# Redesigning a nanobody against an archaeal nucleotidyl transferase domain protein

The target is an archaeal polymerase nucleotidyl transferase domain-containing protein, possibly just one domain of it.

Target sequence: MLEEYNINQTTLKILSNYLDNYKKSLHLREISREIKVDVKATQLQLKKLERINVLFSTVKGRNKEYTLNLNNITTQYYLMMAETFVSIIYLKKNFLIKKIIGEIGNKIHDPVILFGSFAKSTHTKDSDVDLFIISDKKIKTSITLEAGNLVGREINLKSTNRDRFMNGLRSNDPLIKEVVSNHIILKGIDEFCDIMWNYHVV

Starting nanobody: EVQLVESGGGLVQPGGSLTLSCAASGSISSLFRMAWYRQAPGKKRELVAGIYDSGAAGYMDSVKGRFTISRDNAKNSVYLQMNSLRAEDTAVYYCAAIPSFDLEPDYWGQGTLVTVSS

Computed backbone of the complex, before any changes:
Amino acid sequence: MLEEYNINQTTLKILSNYLDNYKKSLHLREISREIKVDVKATQLQLKKLERINVLFSTVKGRNKEYTLNLNNITTQYYLMMAETFVSIIYLKKNFLIKKIIGEIGNKIHDPVILFGSFAKSTHTKDSDVDLFIISDKKIKTSITLEAGNLVGREINLKSTNRDRFMNGLRSNDPLIKEVVSNHIILKGIDEFCDIMWNYHVV
Amino acid sequence: EVQLVESGGGLVQPGGSLTLSCAASGSISSLFRMAWYRQAPGKKRELVAGIYDSGAAGYMDSVKGRFTISRDNAKNSVYLQMNSLRAEDTAVYYCAAIPSFDLEPDYWGQGTLVTVSS
């Protein structure tokens, strides 16, 4: 395998900037600042991502900007890796949320997305935990009662099916846009990424 | 239980304006979301605009900037102000009420026809 296909932490951090909107265009200094990696190391990984056709660049004014190559199906797989990385890092640092998904994870076989103040890391001691579930089945709010009691927090559960979630994206629904803008995927990364890919590409 | 009745549809020239109204038979203040959908001949019903109990609203891209959804809880009514109308806006428009967090429209109106034609 060519060295350009080696994935490291910086690669995944760069890609994590695109998880809320696959059509973003970002320049080197923005990316370097957001991922807190020096400009030179960031540039090296951006060039590698370009060589393997996961990103492409355009000149916009004084700056080179980087955009996901959505014509390349392997880009979708790199985005799944970035989502997985973000979720692992989040759960390593947030024991409360790890306990919640540990409690409910065997009861739900559909995508479970953390959003709101916990996902943004702006929560206070009084903040509720906001979960969104994408399922064709009606999800009862009682499914989170034991997890909420375990962690001493109210869990606000919202759900919809895949078609209505997609319609929410297409209609700029403020709840659905909030769910994707700062999210942590707790379960169902493959299905969530498929939804996002179909929304942006198809 | 809520009954929804749409009005305000009709024939209008391109570039014209219409206001659709949706009158509810009961209080809408407790309804999580109200929405307008439309269905053109031979096409699937599509979500045009939605508004939450908080007042937050979303619009499909093709109508953003031209259409405005509003709700008046005191009058138990939802409105769709449609400006700069185009031929492609021709459809039957439906009001929908979404009472719960699953975002499922539980109540639908009968529909009102909007025709945009020169």
């Amino acid at each position: 395998m060519l060295e350009e296909y080696n994935i490291n932490q910086t690669t995944l951090k760069i890609l994590s900037n695109y998880l809320d909107n696959y059509k973003k265009s970002l320049h080197l200094r923005e990316i370097s600042r957001e991922i807190k990696v020096d400009v030179k190391a960031t540039q090296l990984q951006l060039k590698k991502l370009e060589r393997i056709n996961v990103l492409f660049s355009t000149v916009k004014g004084r700056n080179k900007e980087y955009t996901l190559n959505l014509n390349n199906i392997t880009t979708q797989y790199y985005l799944m890796m970035a989502e997985t990385f973000v979720s692992i890092i989040y759960l390593k640092k947030n024991f409360l949320i790890k306990k919640i998904i540990g409690e409910i994870g065997n009861k739900i076989h559909d995508p479970v997305i953390l959003f709101g103040s916990f996902a943004k890391s702006t929560h206070t001691k009084d903040s509720d935990v906001d979960l969104f579930i994408i399922s064709d089945k009606k999800i009862k709010t009682s499914i989170t009662l034991e997890a909420g009691n375990l962690v001493g927090r109210e869990i606000n559960l919202k759900s919809t099916n895949r078609d209505r979630f997609m319609n929410g994206l297409r209609s700029n629904d403020p709840l659905i846009k909030e769910v994707v803008s700062n999210h942590i995927i707790l379960k169902g990364i493959d299905e969530f990424c498929d939804i996002m890919w179909n929304y942006h590409v198809v | 239980e809520v009954q929804l009745v749409e009005s305000g549809g009709g024939l209008v020239q391109p570039g014209g304006s219409l206001t659709l109204s949706c009158a509810a038979s009961g209080s809408i203040s407790s309804l999580f979301r109200m929405a307008w959908y439309r269905q053109a001949p031979g096409k699937k019903r599509e979500l045009v605009a939605g508004i939450y109990d908080s007042g937050a609203a979303g619009y499909m891209d093709s109508v953003k900037g031209r259409f405005t959804i509003s709700r008046d809880n005191a009058k138990n009514s939802v409105y769709l102000q449609m400006n700069s109308l185009r031929a492609e806006d021709t459809a039957v428009y439906y009001c929908a009420a979404i009472p719960s967090f699953d975002l499922e429209p539980d109540y639908w109106g009968q529909g009102t026809l909007v025709t945009v034609s020169s």

Numbering is sequential along each chain, not by an antibody scheme. All structures and binding effects here are computed, not measured.

The site has two parts. At one, target Ser171 to Leu175 meets the nanobody's Arg33 (CDR1), Tyr52, Ala56 and Tyr59 (CDR2), and framework Leu47 and Asp61. At the other, CDR3 lies against the target strand carrying Lys158 and Thr160, near loop residue Lys138 and helical Arg164.

## 1. E104S

E104S, in CDR3, is predicted to be advantageous and becomes the parent. Glu104 rests against target Arg164 without forming a salt bridge, whereas serine only grazes it. That reduced contact does not explain the gain.

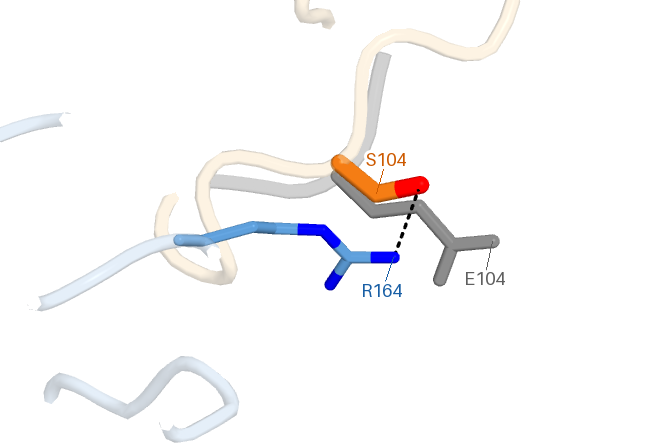
E104S beside target Arg164, with the old side chain gray, the new one orange and target residues blue. In every panel, a dashed line is a polar contact in that particular model; only those that persist from model to model count as bonds in the text.

## 2. G58Y

With G58Y in CDR2, predicted affinity decreases sharply. Gly58 lies just within reach of target Ser171, Asn172 and Pro174, and the tyrosine candidate cannot be placed reliably. Probably there is no room for a ring.

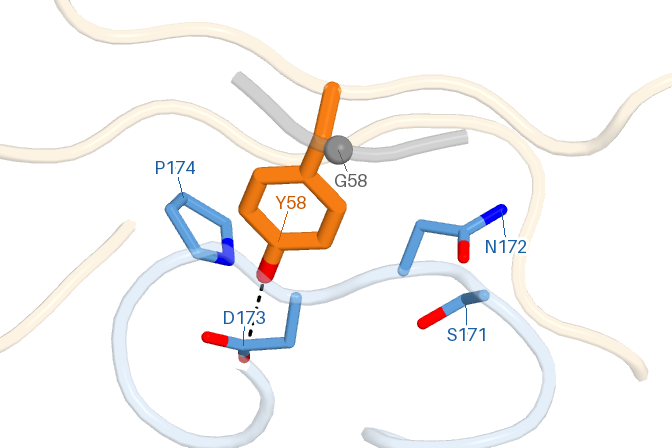
G58Y with target Ser171, Asn172, Asp173 and Pro174.

## 3. D102E

D102E, in CDR3, is computed to be strongly unfavorable. Asp102 has a backbone hydrogen bond with target Thr160, and with glutamate no dependable complex emerges. Since the charge is preserved, side-chain length or loop shape may be what matters.

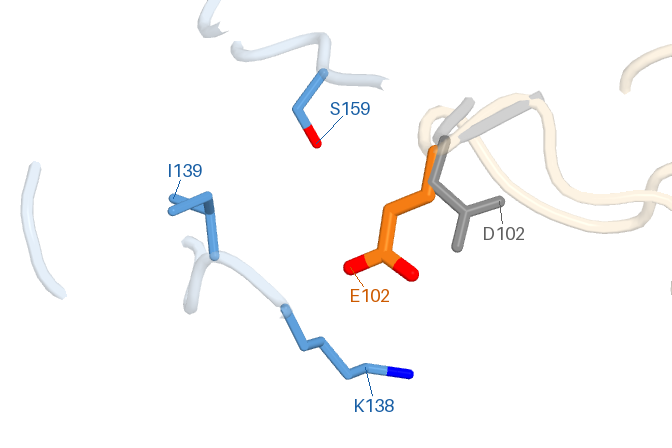
D102E with target Lys138, Ile139 and Ser159.

## 4. S104Y

S104Y is predicted to be damaging. Tyrosine lies against target Asn161 and Arg164, making more contact than serine, but binder Asp102 loses its backbone hydrogen bond to target Thr160. In this arrangement, the added packing may not repay the disturbance to CDR3.

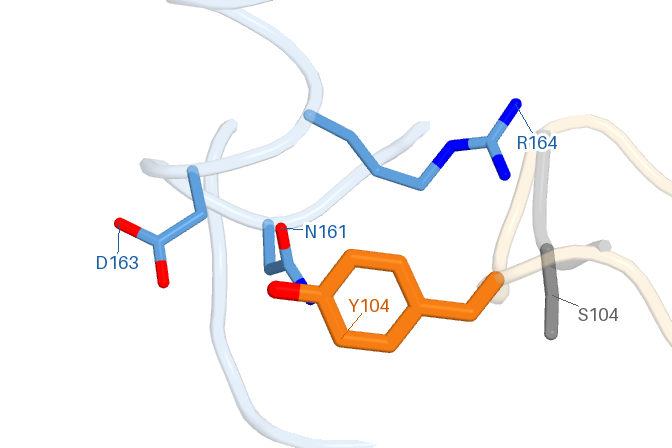
S104Y with target Asn161, Asp163 and Arg164.

## 5. Y59N + D102K

Predicted affinity decreases greatly with Y59N + D102K, and the binding mode becomes uncertain. In the parent, Tyr59 makes backbone hydrogen bonds with target Ser171 and Asn172, as Asp102 does with target Thr160. Either the lost ring or the reversed charge could be responsible.

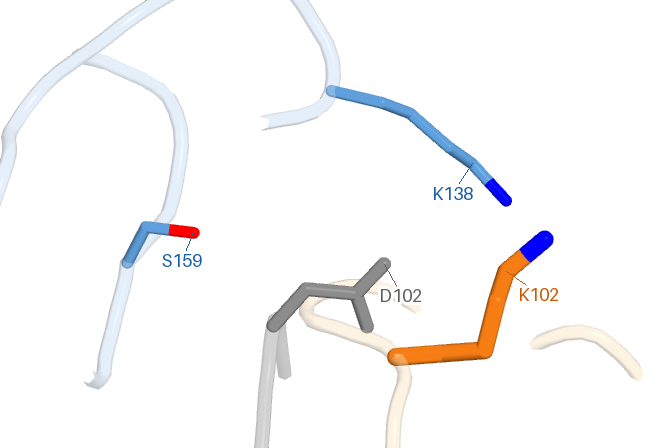
D102K overlaid on the parent's pose, with target Lys138 and Ser159.

## 6. A57Y + L103E

A57Y + L103E is computed to be highly unfavorable. Ala57 in CDR2 skims target Pro174, and Leu103 in CDR3 sits against target Thr160; the candidate has no trustworthy placement. Burying a carboxylate where leucine was could be costly, but so could the added bulk at 57.

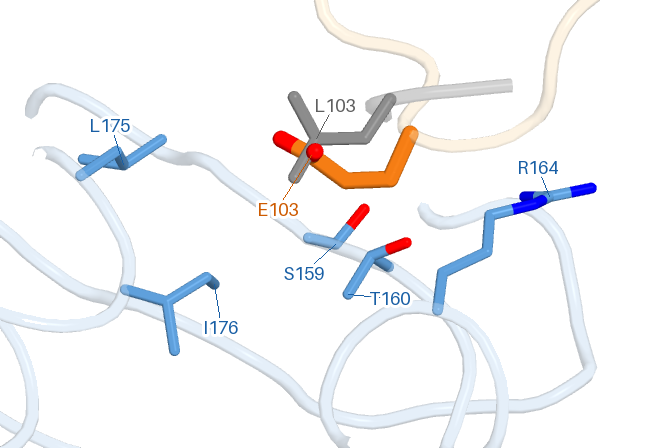
L103E overlaid on the parent's pose, with target Ser159, Thr160, Arg164, Leu175 and Ile176.

## 7. G58L + D102E

G58L + D102E is predicted to be severely damaging, leaving no credible complex to inspect. Leucine may crowd the target around Asn172, which Gly58 only brushes. However, D102E causes a large loss alone, so this says little about leucine.

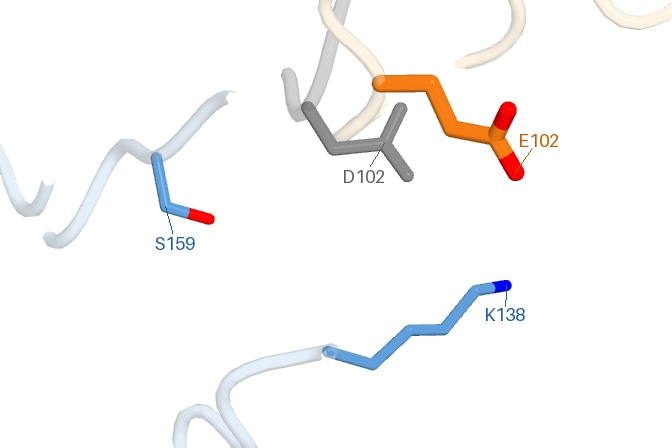
D102E overlaid on the parent's pose, with target Lys138 and Ser159.

## 8. Y59R + S104D

For Y59R + S104D, predicted affinity decreases. Arg59 keeps tyrosine's backbone bonds to target Ser171 and Asn172. Unlike serine, Asp104 hydrogen-bonds to target Thr160 and forms a salt bridge with Arg164, but binder Asp102 loses its backbone bond to Thr160. Attractive new contacts need not bring a net gain, and the two changes cannot be judged separately.

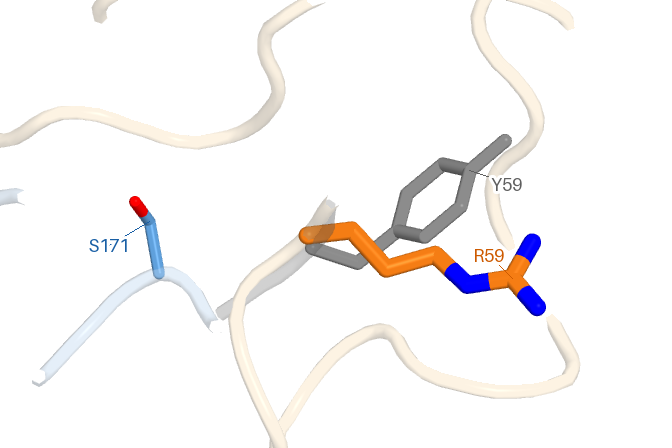
Y59R beside target Ser171.

## 9. F101Y + D102G

The CDR3 pair F101Y + D102G is computed to be very unfavorable. The parent's Phe101 leans on target Thr141 and Lys158, next to Asp102's bond with Thr160, while the candidate's position is unresolved. Glycine may loosen the loop, or the new hydroxyl may fit poorly.

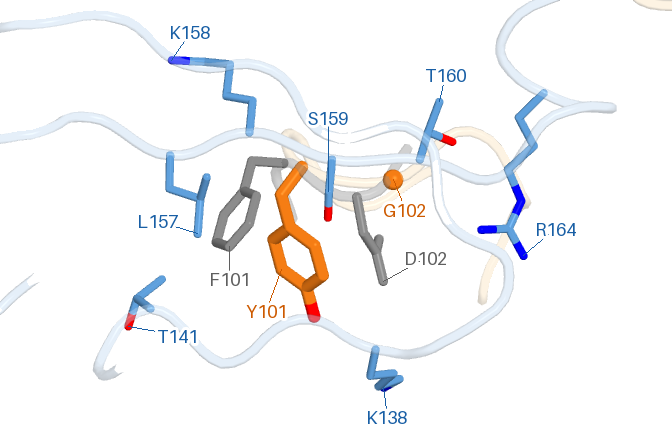
F101Y + D102G overlaid on the parent's pose, with target residues including Lys138, Thr141, Lys158 and Thr160.

## 10. G58V

G58V is predicted to be strongly damaging. Like tyrosine, the much smaller valine yields no convincing arrangement against target Ser171, Asn172 and Pro174. Glycine's faint contacts probably conceal a tight fit, or a backbone conformation that other residues adopt poorly.

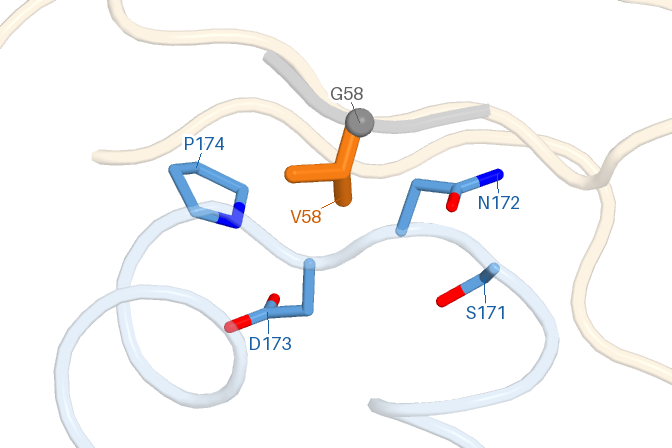
G58V overlaid on the parent's pose, with target Ser171 to Pro174.

## 11. Y52N + F101M

With Y52N + F101M, predicted affinity decreases steeply. Tyr52 hydrogen-bonds to target Asp173 and covers Asp173, Pro174 and Leu175, while Phe101 meets target Thr141 and Lys158. The candidate cannot be positioned with confidence, plausibly because both parts of the interface lose an aromatic ring.

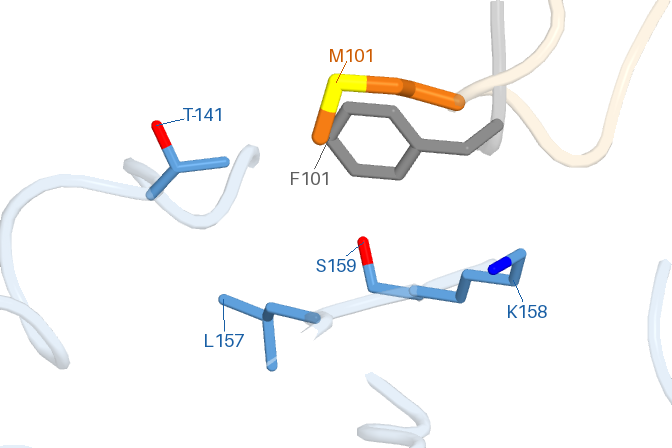
F101M overlaid on the parent's pose, with target Thr141, Leu157, Lys158 and Ser159.

## 12. R33Y + S104Y

R33Y + S104Y is computed to be favorable and becomes the parent. Position 33 trades its salt bridge with target Asp173 for packing and a hydrogen bond with target Arg164. Where Ser104 only grazed Arg164, Tyr104 hydrogen-bonds to the target backbone at Ser135 and Lys137 and nestles among Lys137, Lys138, Ser159, Thr160 and Asn161.

The neighboring CDR3 contacts shift too. The backbone bond to target Thr160 passes from Asp102 to Leu103, Leu103 reaches target Phe132, and Asp106 gains a salt bridge with target Lys138.

S104Y alone was unfavorable in candidate 4, which differs from this one only at 33. Perhaps Tyr33, by occupying Arg164, steers Tyr104 into a better niche. R33Y is not tested without Tyr104.

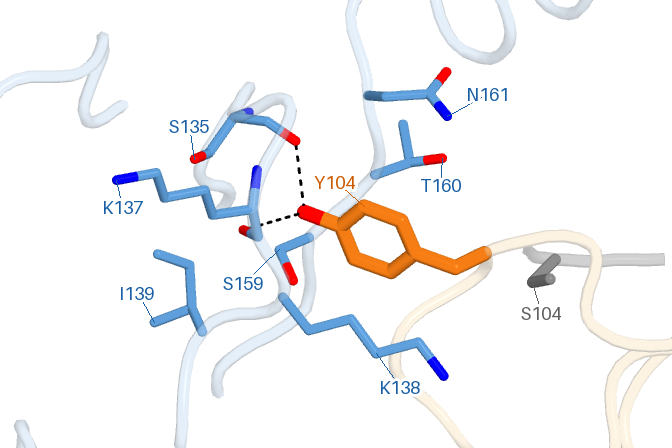
S104Y with target Ser135, Lys137 to Ile139, and Ser159 to Asn161.

## 13. F32Y

Predicted affinity increases with F32Y in CDR1, and the change is carried forward. Phe32 has only glancing contact with target Lys158; tyrosine keeps that and also brushes Leu175. Such marginal contacts offer no clear explanation.

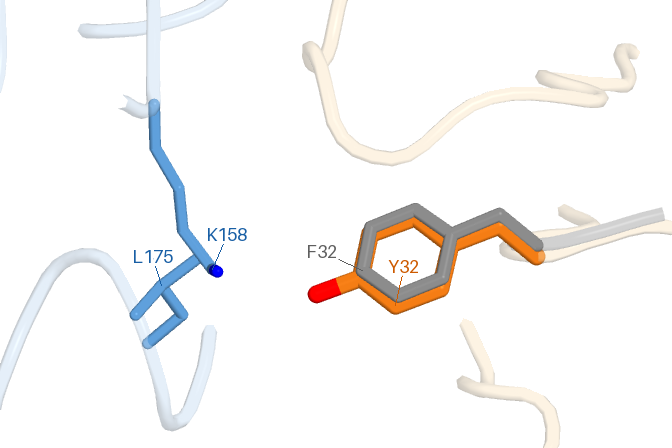
F32Y with target Lys158 and Leu175.

## 14. Y52V

Y52V is predicted to be severely damaging, and no reliable complex results. Valine cannot supply Tyr52's side-chain hydrogen bond to target Asp173, and is probably too short to cover Pro174 and Leu175. Unlike candidate 11, this isolates the importance of position 52.

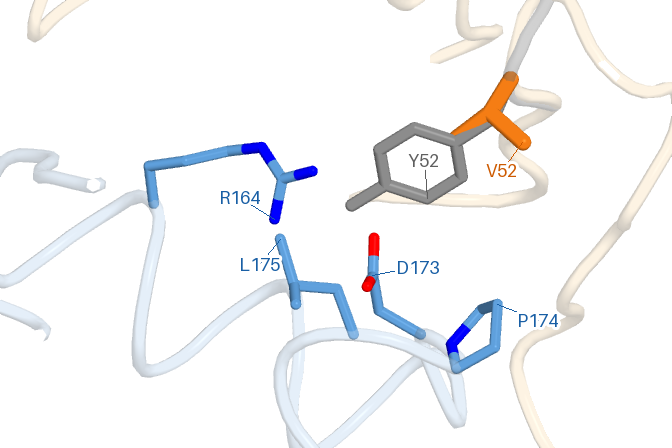
Y52V overlaid on the parent's pose, with target Arg164, Asp173, Pro174 and Leu175.

## 15. L103F

L103F is computed to be highly unfavorable. Leu103 now fits against target Phe132, Thr160 and Leu175, with backbone hydrogen bonds to Ser159 and Thr160. Phenylalanine, though also hydrophobic, leaves the placement in doubt. Its larger, rigid ring may push CDR3 off the target strand.

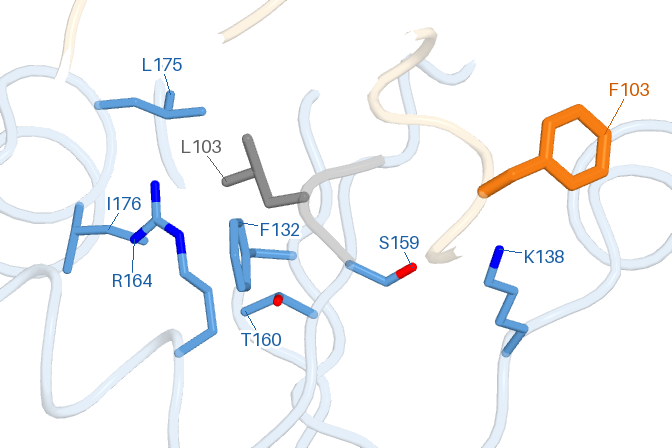
L103F overlaid on the parent's pose, with target residues including Phe132, Ser159, Thr160 and Leu175.

## 16. Y33F + Y104S

Predicted affinity decreases sharply with Y33F + Y104S, and the binding mode is no longer well defined. Phenylalanine lacks the hydroxyl available to bond with target Arg164, and serine lacks the ring that fits between target Lys137 and Asn161. Either loss could dominate.

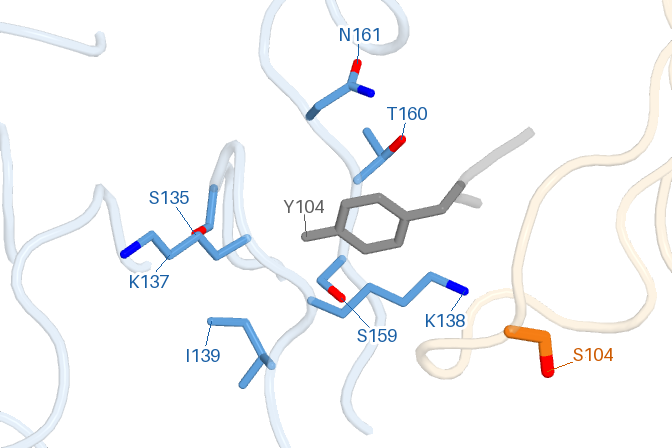
Y104S overlaid on the parent's pose, with target residues including Ser135, Lys137, Lys138 and Asn161.

## 17. L103E + Y104W

L103E + Y104W is predicted to be very damaging, with no dependable geometry. Glutamate brings charge to the position facing target Phe132 and Leu175, while tryptophan is unlikely to reproduce tyrosine's bonds to the target backbone at Ser135 and Lys137. Both candidates containing L103E fare badly, but neither isolates it.

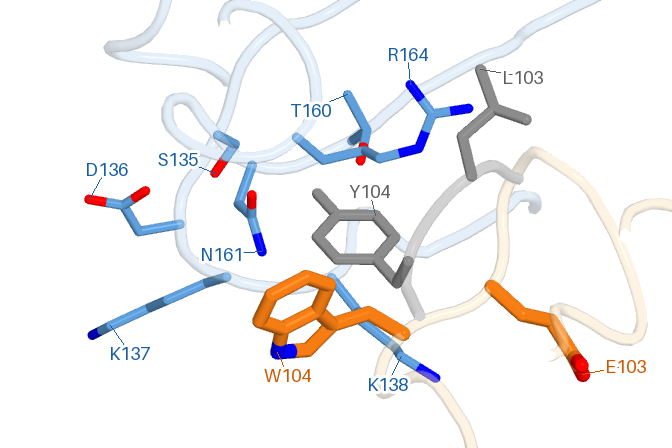
L103E + Y104W overlaid on the parent's pose, with target Ser135 to Lys138, Thr160, Asn161 and Arg164.

## 18. Y104H

Y104H is computed to be unfavorable. Histidine keeps the hydrogen bond to the target backbone at Ser135 and swaps the one at Lys137 for Asn161. It loses packing against Lys137 and Ser159, and binder Leu103 loses its packing against target Leu175. The smaller ring seems to fill this niche less well.

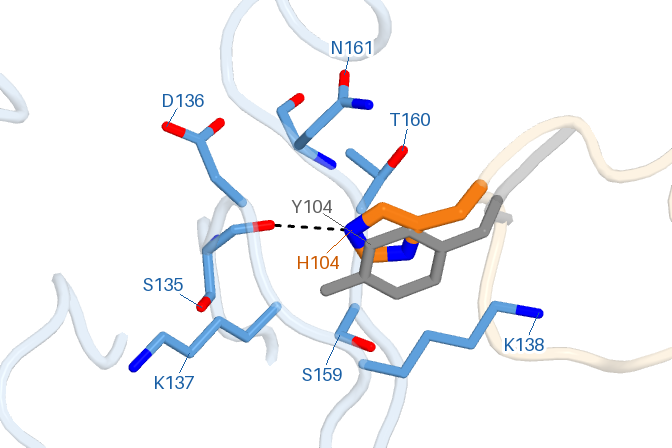
Y104H with target Ser135 to Lys138 and Ser159 to Asn161.

## The final design and what the target favors

The best design is candidate 13, F32Y + R33Y + E104Y relative to the start, and its predicted affinity is much higher than the starting nanobody's.

Final nanobody: EVQLVESGGGLVQPGGSLTLSCAASGSISSLYYMAWYRQAPGKKRELVAGIYDSGAAGYMDSVKGRFTISRDNAKNSVYLQMNSLRAEDTAVYYCAAIPSFDLYPDYWGQGTLVTVSS

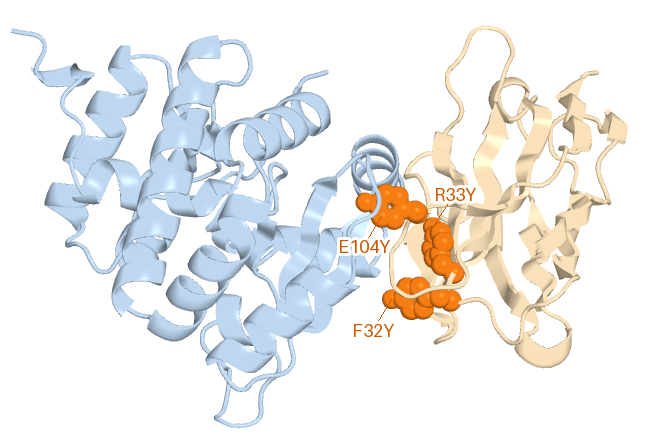
The final complex, with the target pale blue, the binder pale orange and side chains that differ from the start as orange spheres.

Around target Ser171 to Leu175, the predictions favor binder Tyr52, for its ring and hydrogen bond, and glycine at 58. Binder Tyr59 adds backbone bonds, supported by Leu47 against target Asn167 and Ser171, and Asp61 bonded to target Asn172.

Along the target strand, they favor leucine at binder position 103, packed against target Phe132 and Leu175 while its backbone pairs with Ser159. They favor tyrosines at 33 and 104 together, the first engaging target Arg164 and the second the target backbone at Ser135 and Lys137, with binder Asp106 pairing with target Lys138. Tyrosine is also preferred at 32, for unclear reasons.

The predictions argue against adding bulk at 58, removing the ring at 52, enlarging Leu103 to phenylalanine or trading Tyr104 for histidine. Lengthening Asp102 is also strongly disfavored, though it is tested only before the CDR3 contacts shift.